Student: The target is a bacterial HMA domain-containing protein, possibly just one domain of it. Its site spans a helix, a stretch of beta sheet and nearby loops. The binder is a helical minibinder of 91 residues.

Target sequence: MGAEDYQILTASAMQNILVFKTNIQSEGDLHIVKQIMCAIGIEDWNVDRKDIDCVLRVVSNEFSETQMIAHVTAAGFVCEELE

Starting binder: PSEEEIRRNAEAVGRRYFEVKGLFREVRAKGKRASPREKEEVRAELGEVLRNLHYYKNLTEEIPEMKERARFLDEKFQETKQSLRELRAMQ

A model of the two together, with the target as the first chain:
């Protein structure tokens, strides 16, 4: 039962979720990140600053991990695969 | 997604976490005897569940009736990060 439910979840949700370890912390940092996401057209994103890894989560079917890392690091932030 | 979808998928991710953790424990028990392919398969499974745990912990955090579930998912998210660190250290 769980495997079937998880396959459905994976098909509908997983293909678009990306997570990264960052150093995004301050309100000023969030403002910069918001400008980046707006400029590249990403509407569904979040920075979990309560997490020690300051996890950036992006939901997008248009950008790869590599492309997202490039955008975020170009703004001066650390951005790595969270794997 | 609706609250019902969030609840259903959060439960499914929780169940998947335990399945993948079992696979990780098997690879860890093998240690050096685990092949690179076995390690990579478990790494990929841990990565997949990691992304879903984070997504659903954040969604459930926004729903007052799901606060306990959000703490559960966050706990498993942190444990999955640790499992991935341990797996990398084995290579």
């Amino acid at each position: 039962m769980g495997a079937e439910d998880y396959q459905i979840l994976t098909a509908s949700a997983m293909q678009n979720i990306l997570v990264f370890k960052t150093n995004i912390q301050s309100e000023g940092d969030l403002h910069i990140v918001k400008q980046i996401m707006c400029a590249i057209g990403i509407e569904d994103w979040n920075v979990d600053r309560k997490d020690i890894d300051c996890v950036l989560r992006v939901v997008s079917n248009e950008f790869s991990e590599t492309q997202m890392i490039a955008h975020v690091t170009a703004a001066g932030f650390v951005c790595e695969e969270l794997e | 997604p609706s609250e019902e979808e969030i609840r259903r998928n959060a439960e499914a991710v929780g169940r998947r976490y335990f399945e993948v953790k079992g696979l990780f424990r098997e690879v860890r028990a093998k240690g050096k005897r685990a092949s690179p392919r076995e390690k990579e398969e478990v790494r990929a499974e841990l990565g997949e569940v990691l992304r879903n745990l984070h997504y659903y912990k954040n969604l459930t955090e926004e729903i007052p009736e799901m606060k306990e579930r959000a703490r559960f998912l966050d706990e498993k998210f942190q444990e999955t990060k640790q499992s991935l660190r341990e797996l990398r250290a084995m290579q």

Tutor: Every structure and binding change here is a computational prediction, not an observation.

Student: Binder Lys57 forms a salt bridge with target Asp48. Does K57R make the binder stick better?

Tutor: No, predicted binding is worse, and the binder cannot be placed with confidence. The charge is preserved, so arginine's bulkier tip may fit poorly. The starting sequence remains our working design, the one each change is compared with.

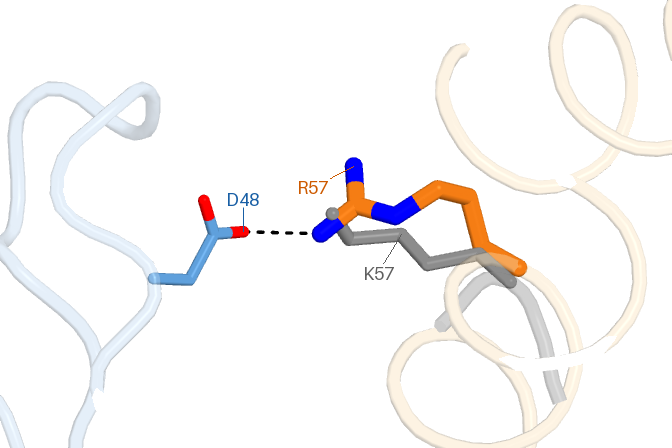
K57R beside target Asp48, with the old side chain gray, the new one orange and target residues blue. These views use one predicted model apiece and draw its polar contacts as dashes; the discussion ignores those that don't recur across predictions.

Student: Binder Arg25 has no steady contact with the target. What does R25K do?

Tutor: It leaves predicted binding about unchanged. Lysine finds no partner either, and the change is not kept.

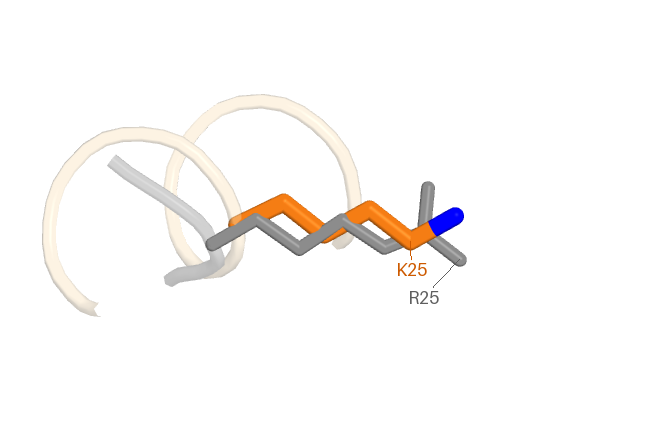
R25K, with no target residue near enough to draw.

Student: Binder Asn52 grazes target Tyr6, Leu9, Ala13 and Ile17, while binder Asn58 hydrogen-bonds to target Asn46. Would you expect N52H/N58D to destabilise the complex?

Tutor: No, the complex is predicted to be stabilised, and both changes enter the working design. His52 hydrogen-bonds to target Tyr6, and Asp58 forms a salt bridge with target Arg57. Either could help, and this step cannot separate them.

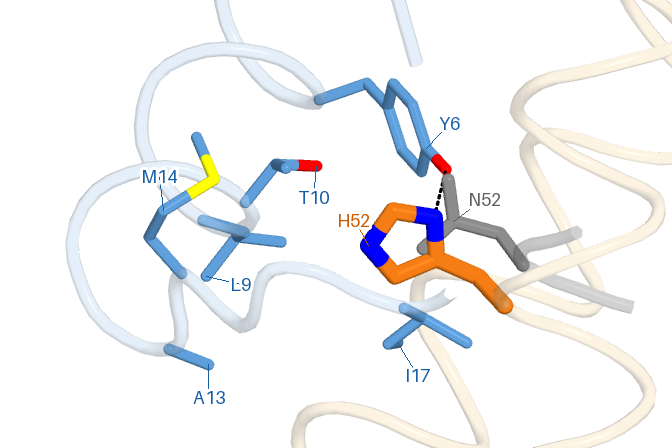
N52H among target Tyr6, Leu9, Ala13 and Ile17.

Student: Binder Arg16 rests against target Tyr6. Binder Lys81 forms salt bridges with target Asp51 and Asp53 and touches Leu82. Could R16F/K81N give a tighter hold?

Tutor: No, the modelled hold is far looser, with no reliable arrangement of the complex, so both are dropped. Removing a positive charge from that acidic loop is a plausible cause, but Phe16 may share the blame.

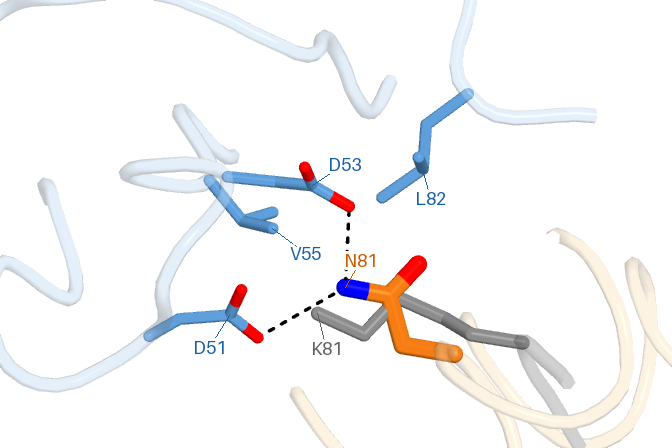
K81N near target Asp51, Asp53, Val55 and Leu82.

Student: Binder Arg88 hydrogen-bonds to the backbone of target Glu83. Does R88N damage the interface?

Tutor: Yes, binding is expected to suffer, so Arg88 stays. The binder's placement becomes uncertain. Asparagine may be too short to reach, and it offers no positive charge to the target's acidic end.

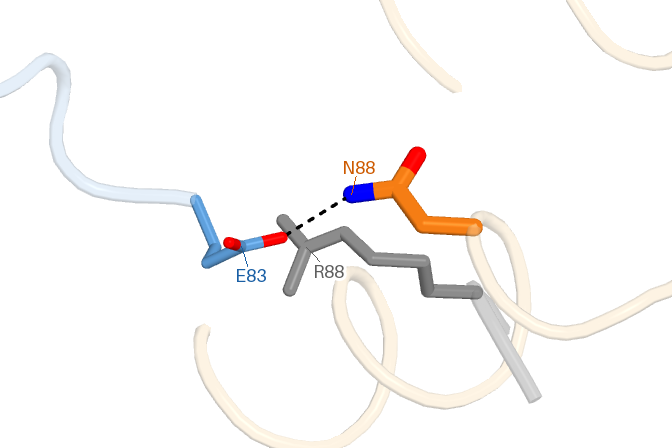
R88N beside target Glu83.

Student: Binder Arg33 sits in a loop, without a lasting target contact. Does R33G improve binding?

Tutor: No, computed binding stays roughly where it was. Glycine does not engage the target either, which probably explains the indifference. We keep Arg33.

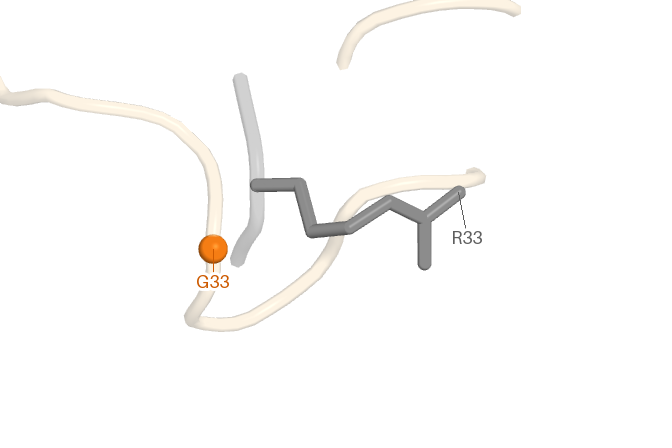
R33G, with no target residue within drawing range.

Student: Binder Glu61 has no steady target partner, and binder Leu84 lies against target Glu83. What does E61N/L84I do?

Tutor: Predicted binding is essentially unchanged, so neither is kept. Asn61 remains unengaged, and Ile84 still meets Glu83, apparently a like-for-like swap. Binder His54 and Asp58 add contacts with target Arg57, as does binder Arg88 with target Glu83, without evident benefit.

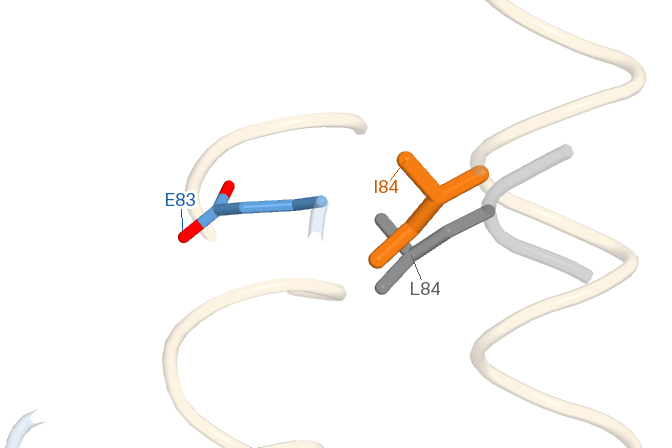
L84I beside target Glu83.

Student: Binder Leu50, in the second helix, touches target Leu82. Would L50M destabilise the complex?

Tutor: No, modelled stability stays about the same. Met50 touches target Leu82 and Glu83, and binder Arg88 also settles against that glutamate. Either hydrophobic side chain seems adequate, and Leu50 stays.

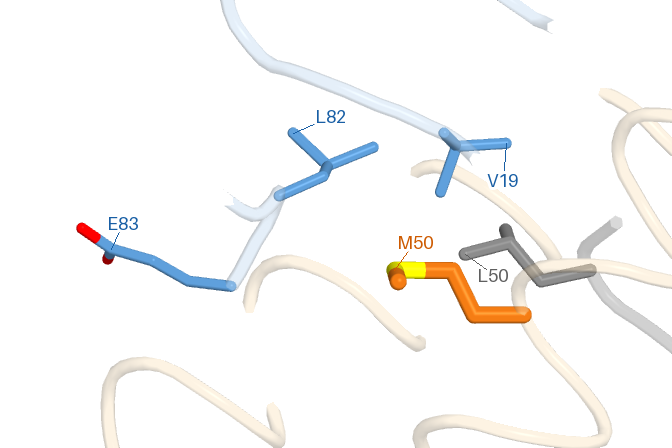
L50M near target Val19, Leu82 and Glu83.

Student: Binder His52 hydrogen-bonds to target Tyr6. Could H52S tighten the hold?

Tutor: No, the predicted hold is looser. Ser52 only brushes target Tyr6 and Met14, and added contacts from binder His54 and Asp58 to target Arg57 do not compensate. Serine is probably too short for the hydrogen bond. This suggests that His52 contributes in its own right, and we retain it.

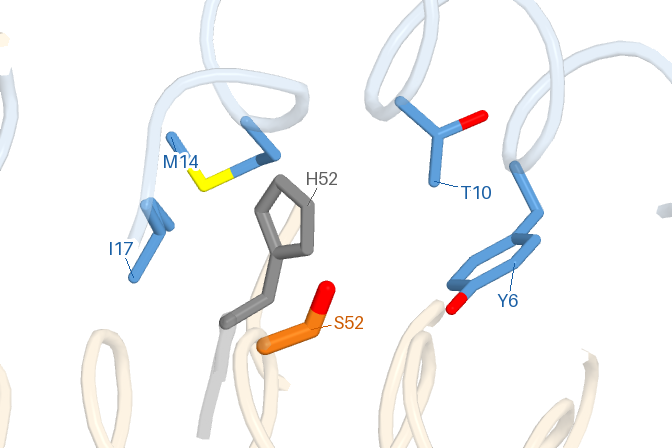
H52S near target Tyr6, Thr10, Met14 and Ile17.

Student: Binder Tyr55 lies across target Ile17, Arg57 and Val59 on the sheet. Does Y55L harm the interface?

Tutor: No, binding is expected to hold. Leu55 keeps target Ile17 and Arg57 but loses Val59, while binder His54 and Asp58 gain contacts with that arginine. A smaller hydrophobic group seems sufficient in this setting, but without a gain, Tyr55 stays.

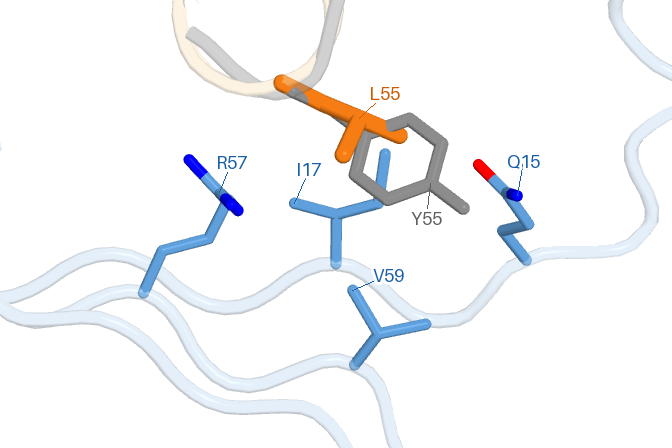
Y55L near target Gln15, Ile17, Arg57 and Val59.

Student: In the binder's first helix, Arg16 touches target Tyr6 and Glu19 touches target Gly2. Does R16Y/E19F make it stick better?

Tutor: No, predicted binding worsens, and neither is kept. No dependable structure emerges to explain why. Both steps that put an aromatic ring at binder position 16 fare poorly, but neither isolates that change.

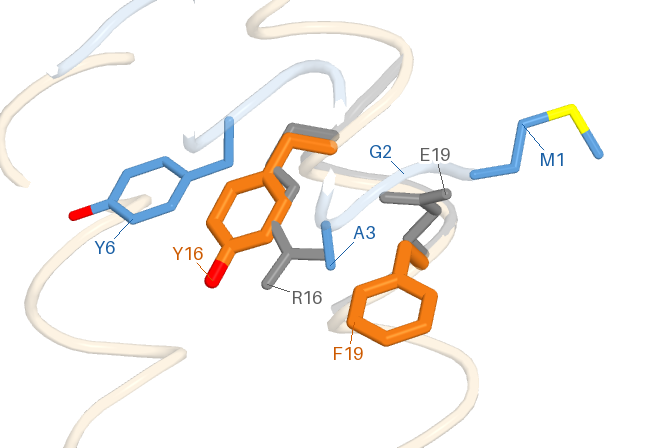
R16Y/E19F near target Met1, Gly2, Ala3 and Tyr6.

Student: Binder Leu59, in the second helix, makes no steady target contact. What does L59K do?

Tutor: It greatly enhances predicted binding and joins the working design. Lys59 forms a salt bridge with target Asp44, and binder Asp58 now nestles against target Asn46 and Arg57. The new charge pair presumably outweighs any repulsion between the lysine and nearby target Arg57.

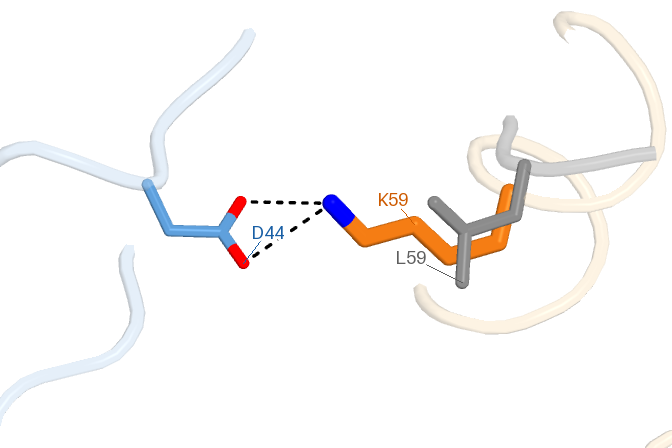
L59K beside target Asp44.

Student: Binder His54 presses against target Val19, Val55 and Arg57. Would you expect H54A to destabilise the complex?

Tutor: No, it is predicted to be far more stable, and Ala54 is carried forward. Of those partners, alanine keeps only Arg57. Binder Arg51 also loses a hydrogen bond to the backbone of target Ile17, and binder His52 loses touch with that residue. The contacts do not explain the gain. Perhaps histidine crowds the sheet, or its polar ring is costly to bury against valines.

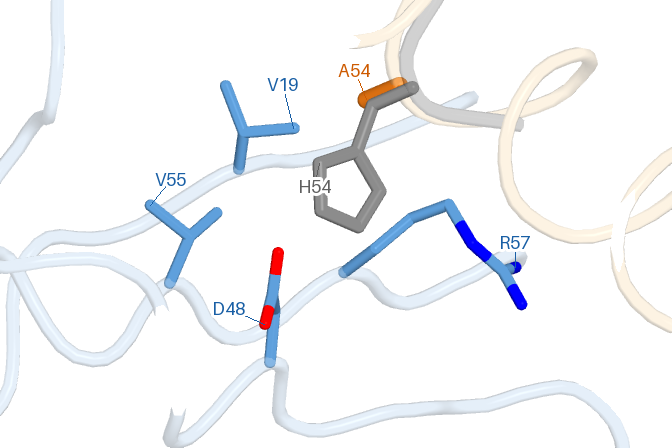
H54A near target Val19, Asp48, Val55 and Arg57.

Student: Binder Tyr55 contacts target Ile17, Arg57 and Val59, while binder Phe77 covers target Val55 and Leu82. Could Y55L/F77R give a tighter hold?

Tutor: No, the computed hold is far looser, with no trustworthy placement, and both are discarded. Putting arginine's charge against a hydrophobic patch is the likelier cause, since Y55L alone is tolerated. That result comes from an earlier working design, though, so the attribution is uncertain.

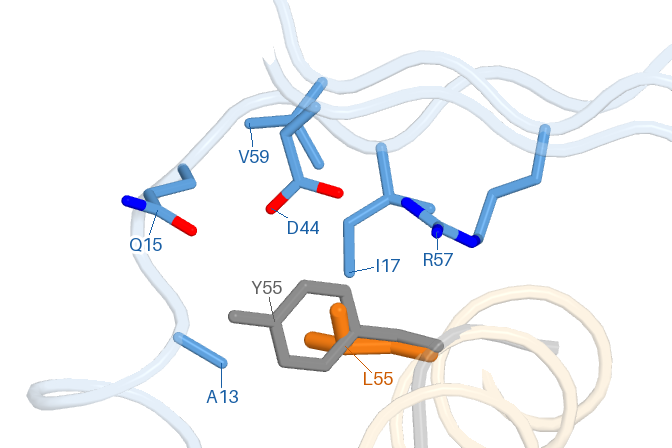
Y55L laid onto the earlier design's pose, near target Ile17, Asp44, Arg57 and Val59.

Student: Binder Arg15 forms a salt bridge with target Asp5, and binder Glu48 touches and hydrogen-bonds to target Tyr6. Does R15E/E48R damage the interface?

Tutor: No, predicted binding holds, though neither change is adopted. Both positions lose steady contact, while binder His52 gains one with target Leu9. The lost interactions may be worth little, or the effects may offset each other.

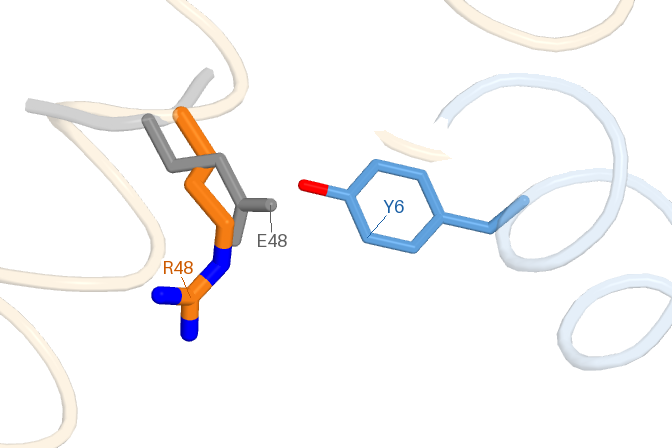
E48R beside target Tyr6.

Student: Binder Asn9 leans on target Leu9. Does N9D improve binding?

Tutor: No, modelled binding stays about level, so Asn9 remains. Asp9 hydrogen-bonds to target Ser12 instead, apparently an even trade.

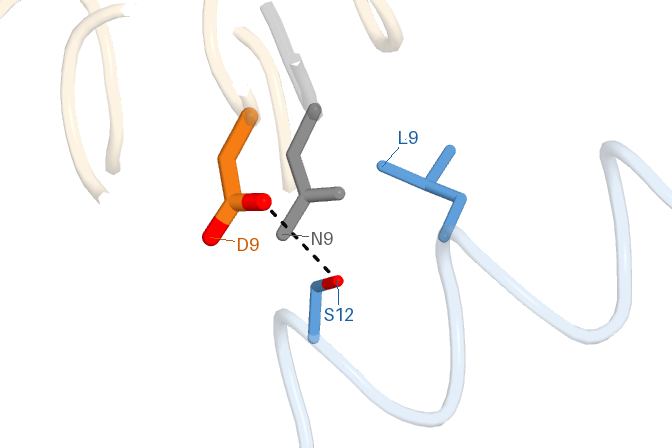
N9D near target Leu9 and Ser12.

Student: Which design comes out best overall?

Tutor: The one carrying N52H/H54A/N58D/L59K. It is predicted to bind far better than the start, and its interface is modelled with confidence.

Final binder: PSEEEIRRNAEAVGRRYFEVKGLFREVRAKGKRASPREKEEVRAELGEVLRHLAYYKDKTEEIPEMKERARFLDEKFQETKQSLRELRAMQ

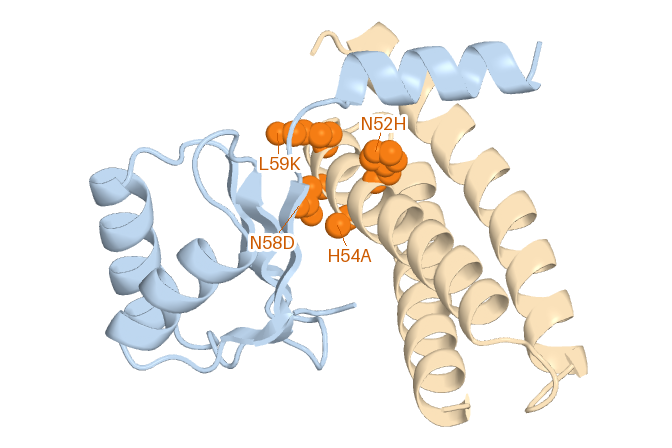
The whole final complex, with the target pale blue, the binder pale orange and side chains that differ from the start as orange spheres.

Student: What does this target want from a binder?

Tutor: The predictions favor a second helix that complements the target's sheet. The clearest gains come from a small side chain at binder position 54 and a lysine at 59, facing target Asp44. They also favor histidine at 52, within reach of target Tyr6. Binder Asp58 pairs with target Arg57, although its separate contribution is unknown.

Hydrophobic groups appear to suit the target's nonpolar patches: tyrosine or leucine at binder position 55 against target Ile17, leucine or methionine at 50 against target Leu82, and probably phenylalanine at 77 over target Val55 and Leu82.

Around the acidic residues, the predictions favor keeping binder Lys57 for target Asp48 and, less certainly, binder Lys81 for target Asp51 and Asp53. Arginine is also preferred to asparagine at binder position 88, though its contact with target Glu83 is not evident in the final complex.

They argue against histidine at binder position 54, serine at 52 and arginine at 57. On the evidence of paired changes only, they also discourage a positive charge at 77, a neutral residue at 81 and an aromatic ring at 16. Extra contacts alone are a poor guide, since fit and charge pairing seem to matter more.